User: The target is a DUF2853 family protein from Pseudomonadota.

Target sequence: MTDYLADVKRYDPDADPAVVDKIIKHLGIALRSSRDAALVSCSDPSELDRVREKWAMKKLGADADTSNAIIKEVCEQMKGDRQKERVTFYYLVAKKMGKLGDL

Starting minibinder: HQQQQLEQQLDQALEQNGLTRMDLSDLAQDLEAMRELIKERAKKDPKTAKYLEKEINPEDEELQDFIYEALLTDPDFLKRFIEKAKKKKAQ

The predicted pose of the binder on its target:
Amino acid sequence: MTDYLADVKRYDPDADPAVVDKIIKHLGIALRSSRDAALVSCSDPSELDRVREKWAMKKLGADADTSNAIIKEVCEQMKGDRQKERVTFYYLVAKKMGKLGDL
Amino acid sequence: HQQQQLEQQLDQALEQNGLTRMDLSDLAQDLEAMRELIKERAKKDPKTAKYLEKEINPEDEELQDFIYEALLTDPDFLKRFIEKAKKKKAQ
């Protein structure tokens, strides 16, 4: 079992377990899938479009330009991870938007 | 063991249809599509009808577990889920 909270805390040591749990519940069925579905590739435009449209815009309420800019920033922030955990990616997008409290 | 075999079969069906596990999660957030799928399954499974009594909450863990079990064990449900997921992805 992947320790999603531990991975998030590599980027934000103060991460609230309840917030991380809400992200896990949002991702639902995907997290029961193969390792590939639990990861986000910054070189895959369809994956970044999914994060923009379904997470940043629909769930978190950002406009497209803001969402694109934040997603680019998170990709840069996580560039040291060869494999980027989807839970952590979604967490950092919400944090950069100032929307962790809205979860 | 037995769940691992069923999960491999699910992944094969998704791959054959150009879908990923994330496409399933995307469809699970489509409340209209999910209500239609649940209505159809409720015709043969009375326990399913309870999910029609109020608005569907895609973040409800009990519902998530129910859907995942149905995807693994109910070929008709899987077929209809895949059909709707393919339509949604093509849009």

Reply: All structures and binding changes here are computed predictions, not experimental observations.

User: Binder E61, in helix 5, touches target K25 and lies near the like-charged target D21. Can I order E61A without worrying about losing binding?

Reply: No, predicted binding drops. The variant cannot be placed reliably; alanine may be too short to reach K25.

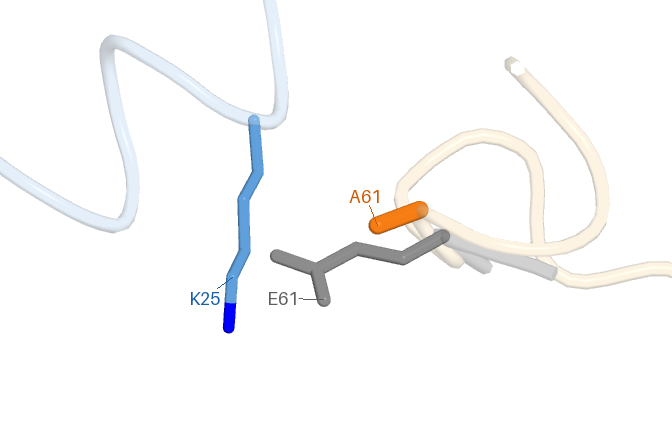
E61A beside target K25, with the old side chain gray, the new one orange and target residues blue. Throughout, dashed lines are the polar contacts of just the one model drawn; the text follows the consensus of the predictions, so the two can differ.

User: Binder D26, in helix 2, forms a salt bridge with target R50. D26L: keep or toss?

Reply: Toss; modelled binding worsens. Its position on the target is uncertain, but leucine has no charge to pair with R50.

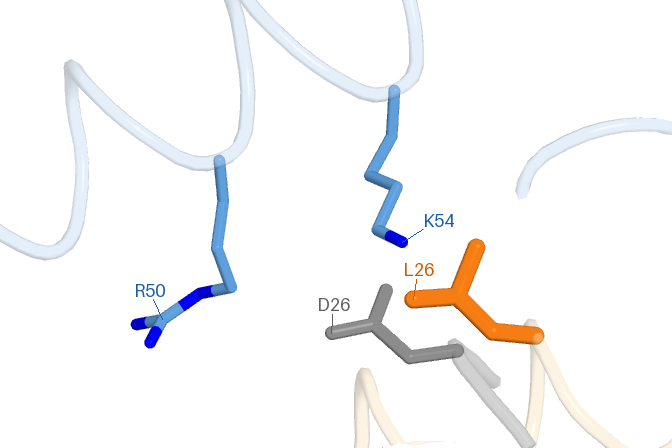
D26L with target R50 and K54.

User: Binder Y68, in helix 5, grazes target I29. Is Y68E deleterious to binding?

Reply: Yes, it is predicted to be. No dependable complex emerges, and so faint a contact does little to explain the loss.

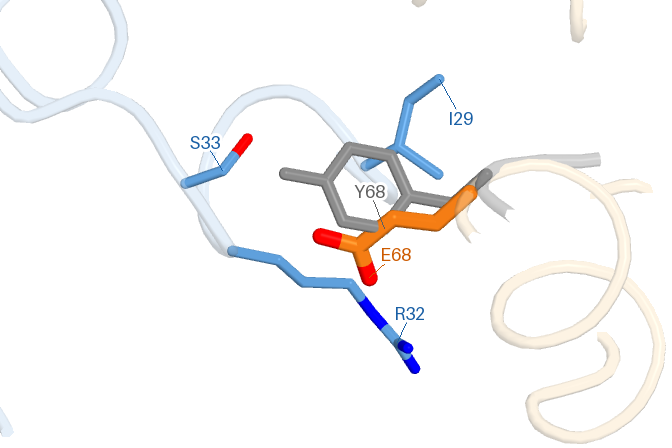
Y68E with target I29, R32 and S33.

User: Binder M22, in helix 2, rests against target A30, A37, R50 and R86. Is M22E a gain-of-affinity mutation?

Reply: No, it reduces computed affinity, and the docking is unresolved. Despite the arginines, this spot probably prefers a nonpolar chain.

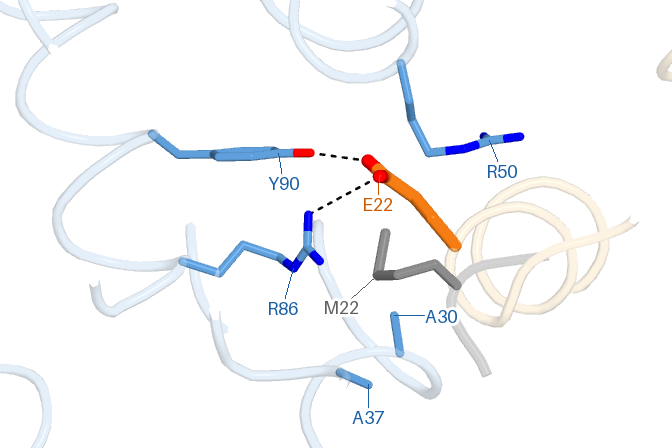
M22E with target A30, A37, R50 and R86.

User: Were the binder to carry M22D at that same spot, how would it fare?

Reply: Likely worse than the starting design, again without a trustworthy placement. Aspartate is charged and even shorter, so it presumably cannot replace methionine's packing.

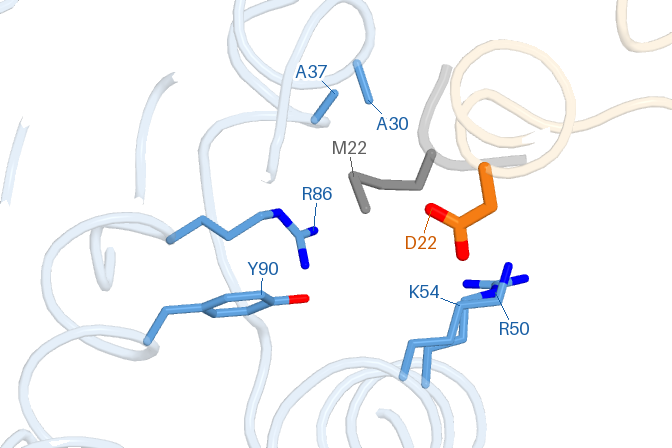
M22D with target A30, A37, R50 and R86.

User: Binder R21, in helix 2, touches target S33. Tell me plainly whether R21M helps or harms.

Reply: It helps predicted binding greatly, giving the best design so far. M21 keeps S33 and adds target I29, a hydrophobic partner that plausibly suits methionine better than arginine. Binder M22 gains a backbone hydrogen bond to target R50, while binder S25 loses one to target A30.

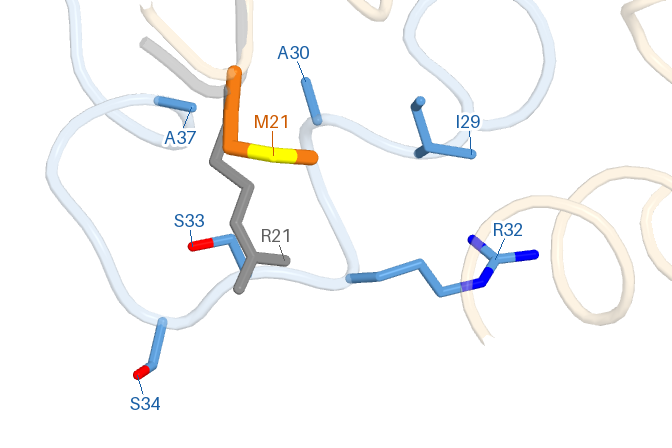
R21M with target I29 and S33.

User: Binder Q64, in helix 5, hydrogen-bonds to target R32 and the K25 backbone, and touches G28. Can I safely order Q64R on top of that?

Reply: No, expected binding falls sharply. The arrangement becomes unclear; arginine may disrupt those bonds and repel R32.

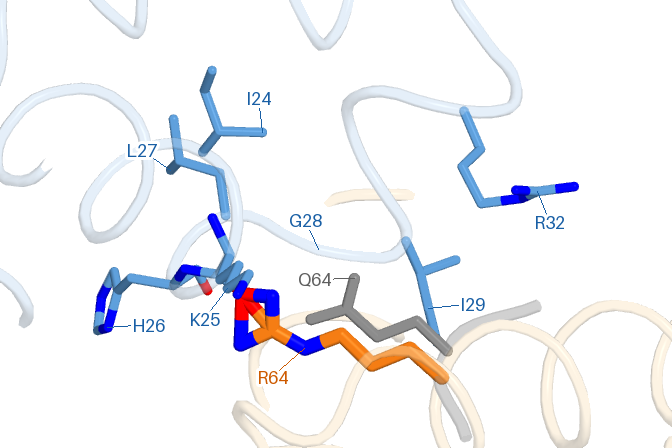
Q64R with target K25, G28 and R32.

User: Binder D26 now touches target K54 as well as pairing with R50. D26E: keep or toss?

Reply: Keep; predicted binding improves greatly, making this the best design so far. E26 lies against R50 and forms salt bridges with both R50 and K54, probably thanks to its longer reach. Binder M22 picks up target L27 but loses its backbone bond to R50.

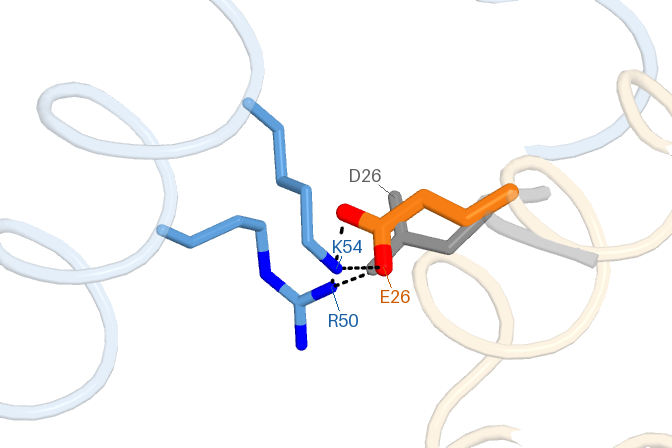
D26E with target R50 and K54.

User: Binder Q29, in helix 2, hydrogen-bonds to the target H26 backbone, while binder A28 and F66 make no lasting target contact. Is combining A28M, Q29Y and F66M deleterious?

Reply: No, it is advantageous in the model, and becomes the best design so far. M28 meets target I29. Y29 keeps the backbone bond, rests against H26 and adds another hydrogen bond to it. M66 stays out of contact. Elsewhere, binder E59 gains contact with target H26, and binder Q64 with target I29. Fuller coverage of that helix may explain the gain, though no single mutation can be credited.

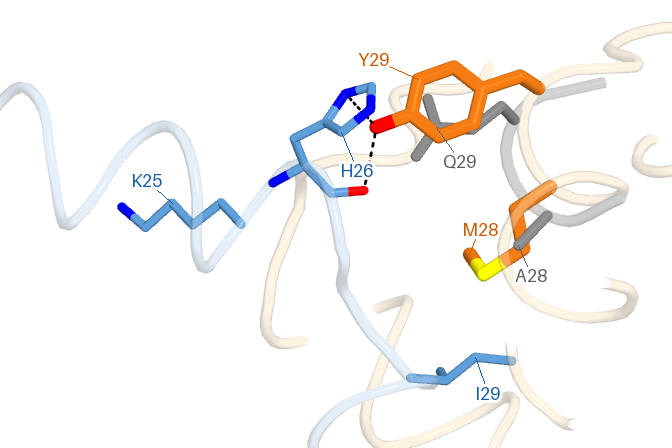
Q29Y and A28M with target H26 and I29.

User: Binder M21 touches target I29. Binder S25 bonds to the target L27 backbone and touches A30. Binder loop residue E59 pairs with target K22 and touches K25 and H26. Do M21L, S25G and E59K together raise affinity?

Reply: No, they greatly reduce predicted affinity. L21 contacts target I29, A30 and S33, and binder M22 reaches target A37, but G25 loses the hydrogen bond and only brushes I29. The new lysine gives up the salt bridge and approaches the target's own K59. These lost bonds and the repulsion could all contribute.

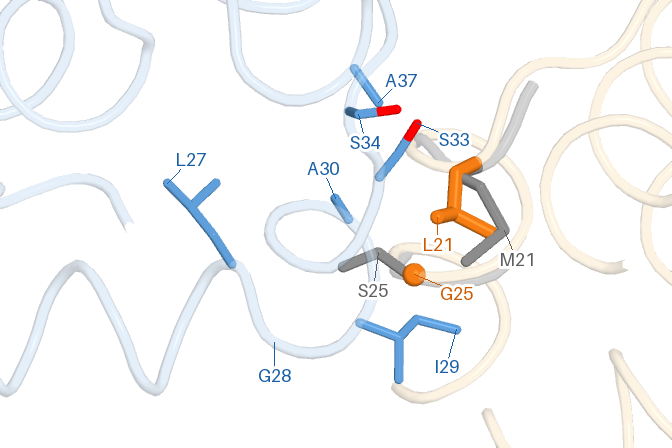
M21L and S25G with target L27, I29, A30 and S33.

User: Binder E61 still sits against target K25, near D21. How would E61Q fare against the best design so far?

Reply: Likely on par, so it is not carried forward. Q61 keeps the K25 contact without the like-charge pairing. Given the alanine result, length seems to matter more than charge here.

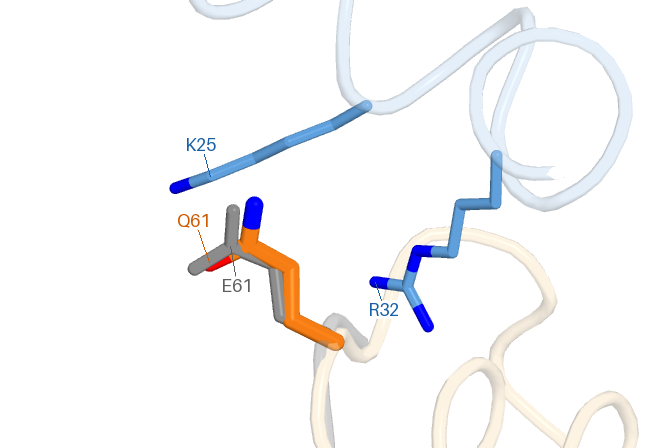
E61Q with target K25.

User: Binder M22 now nestles among target L27, A30, R50 and R86. Does M22T help or harm?

Reply: It harms modelled binding. T22 retains only R50, suggesting it is too short to fill the space.

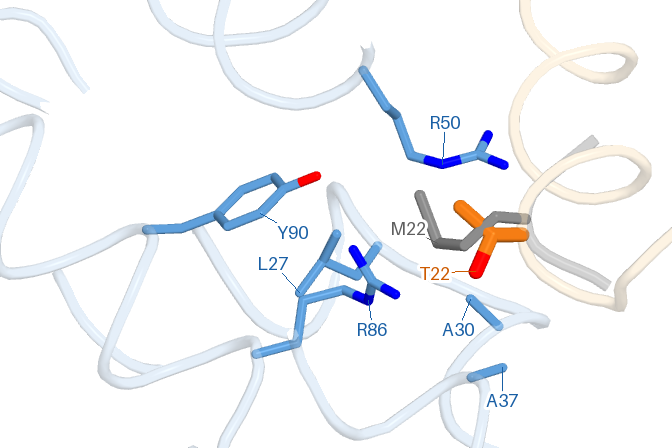
M22T with target L27, A30, R50 and R86.

User: Binder M21 touches target I29, binder E59 pairs with target K22, and binder D65 pairs with target R32. Can I order M21A, E59R and D65E together without losing binding?

Reply: No, computed binding drops steeply. A21 trades I29 for target A30. R59 still touches target K25 but loses K22 and H26, and nears target K59. E65 preserves its salt bridge, so the other mutations are likelier culprits, though none is isolated.

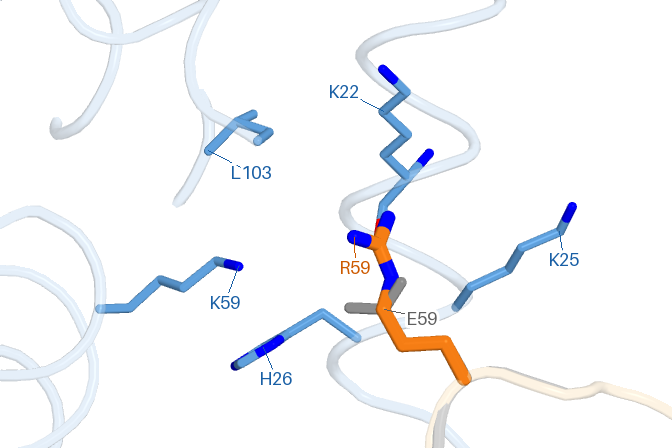
E59R with target K22, K25, H26 and K59.

User: What about M22D in the best design so far, where the methionine meets target L27, A30, R50 and R86: keep or toss?

Reply: Toss; predicted binding is far worse, with no credible docking. A short acid again seems a poor match for this partly hydrophobic site.

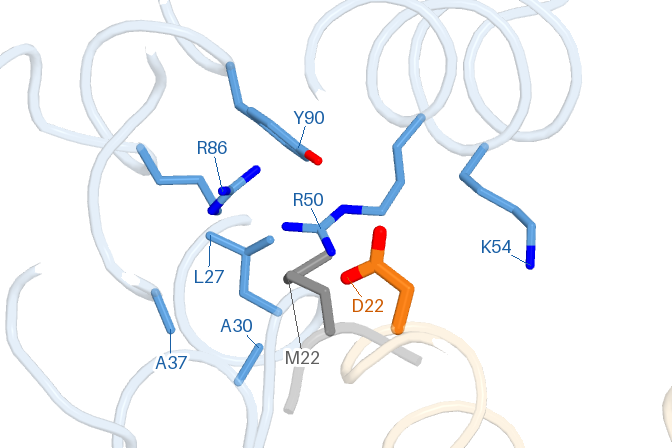
M22D with target L27, A30, R50 and R86.

User: Binder E26 pairs with target R50, binder E59 with target K22, and binder Q64 bonds to target K25 and R32. Is combining E26G, E59D and Q64Y deleterious?

Reply: Yes, severely so by prediction, and the binding geometry is uncertain. Glycine cannot form a salt bridge, aspartate may fall short, and tyrosine may crowd the helix, but their effects cannot be separated.

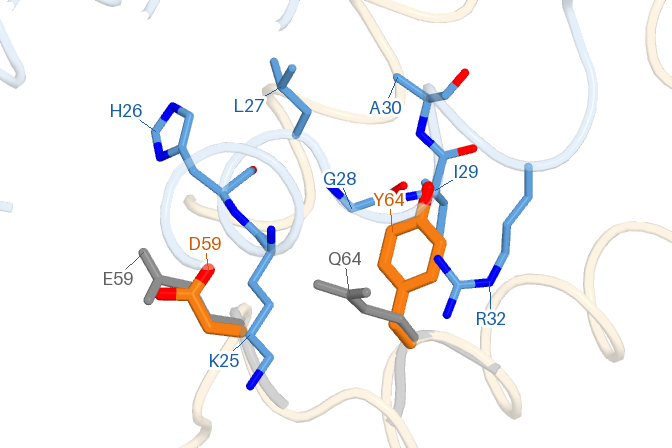
Q64Y and E59D, laid onto the earlier design's pose, with target K25, H26, G28 and R32.

User: Binder M21 leans on target I29. Is M21E a gain-of-affinity mutation?

Reply: No, expected affinity is much lower. E21 leaves I29 for target S34. As with the original arginine, a charged chain seems ill suited to covering I29.

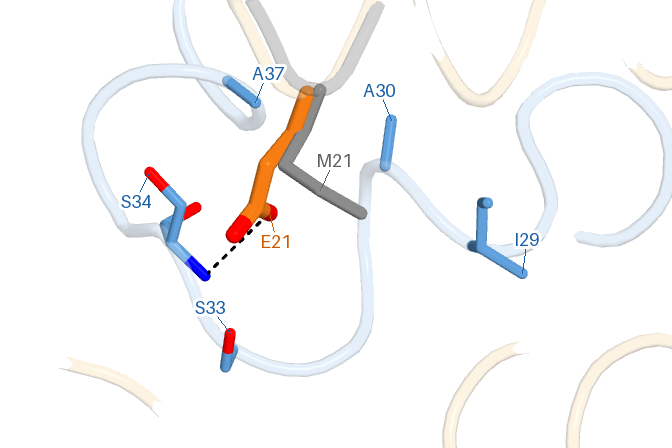
M21E with target I29 and S34.

User: Which design is best overall, and what does this target want?

Reply: The best carries R21M, D26E, A28M, Q29Y and F66M. It is predicted to bind far better than the start, with a confidently modelled interface.

Final sequence: HQQQQLEQQLDQALEQNGLTMMDLSELMYDLEAMRELIKERAKKDPKTAKYLEKEINPEDEELQDMIYEALLTDPDFLKRFIEKAKKKKAQ

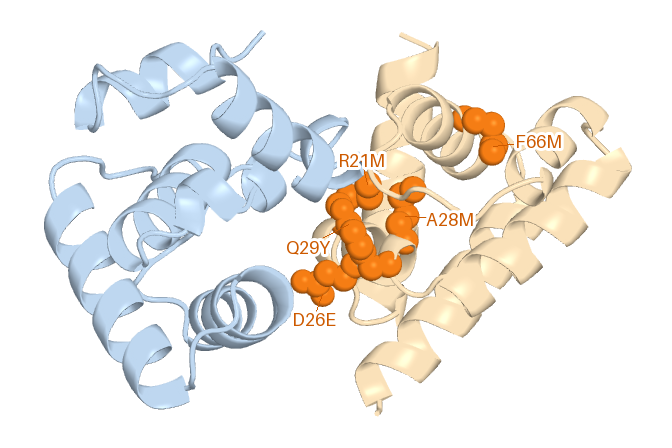
The final complex, target pale blue and binder pale orange, with side chains that differ from the start as orange spheres.

The predictions favor long nonpolar side chains at binder positions 21 and 22, with methionines covering target I29 and the site around L27 and A30. They favor acids facing the target's basic residues: glutamate at 26 for R50 and K54, alongside the retained D23 for R50, E59 for K22 and D65 for R32.

Binder S25 and Q64 supply hydrogen bonds to the target backbone, Y68 rests on target R32 and S33, and position 61 accepts glutamate or glutamine. Binder M28 and Y29 add coverage of target I29 and H26, though they are supported only as a group with M66.

The predictions argue against charge at binder 21, short or acidic residues at 22, leucine at 26, alanine at 61, arginine at 64 and glutamate at 68. Positive charge at 59 also looks unfavorable, although it appears only alongside other mutations.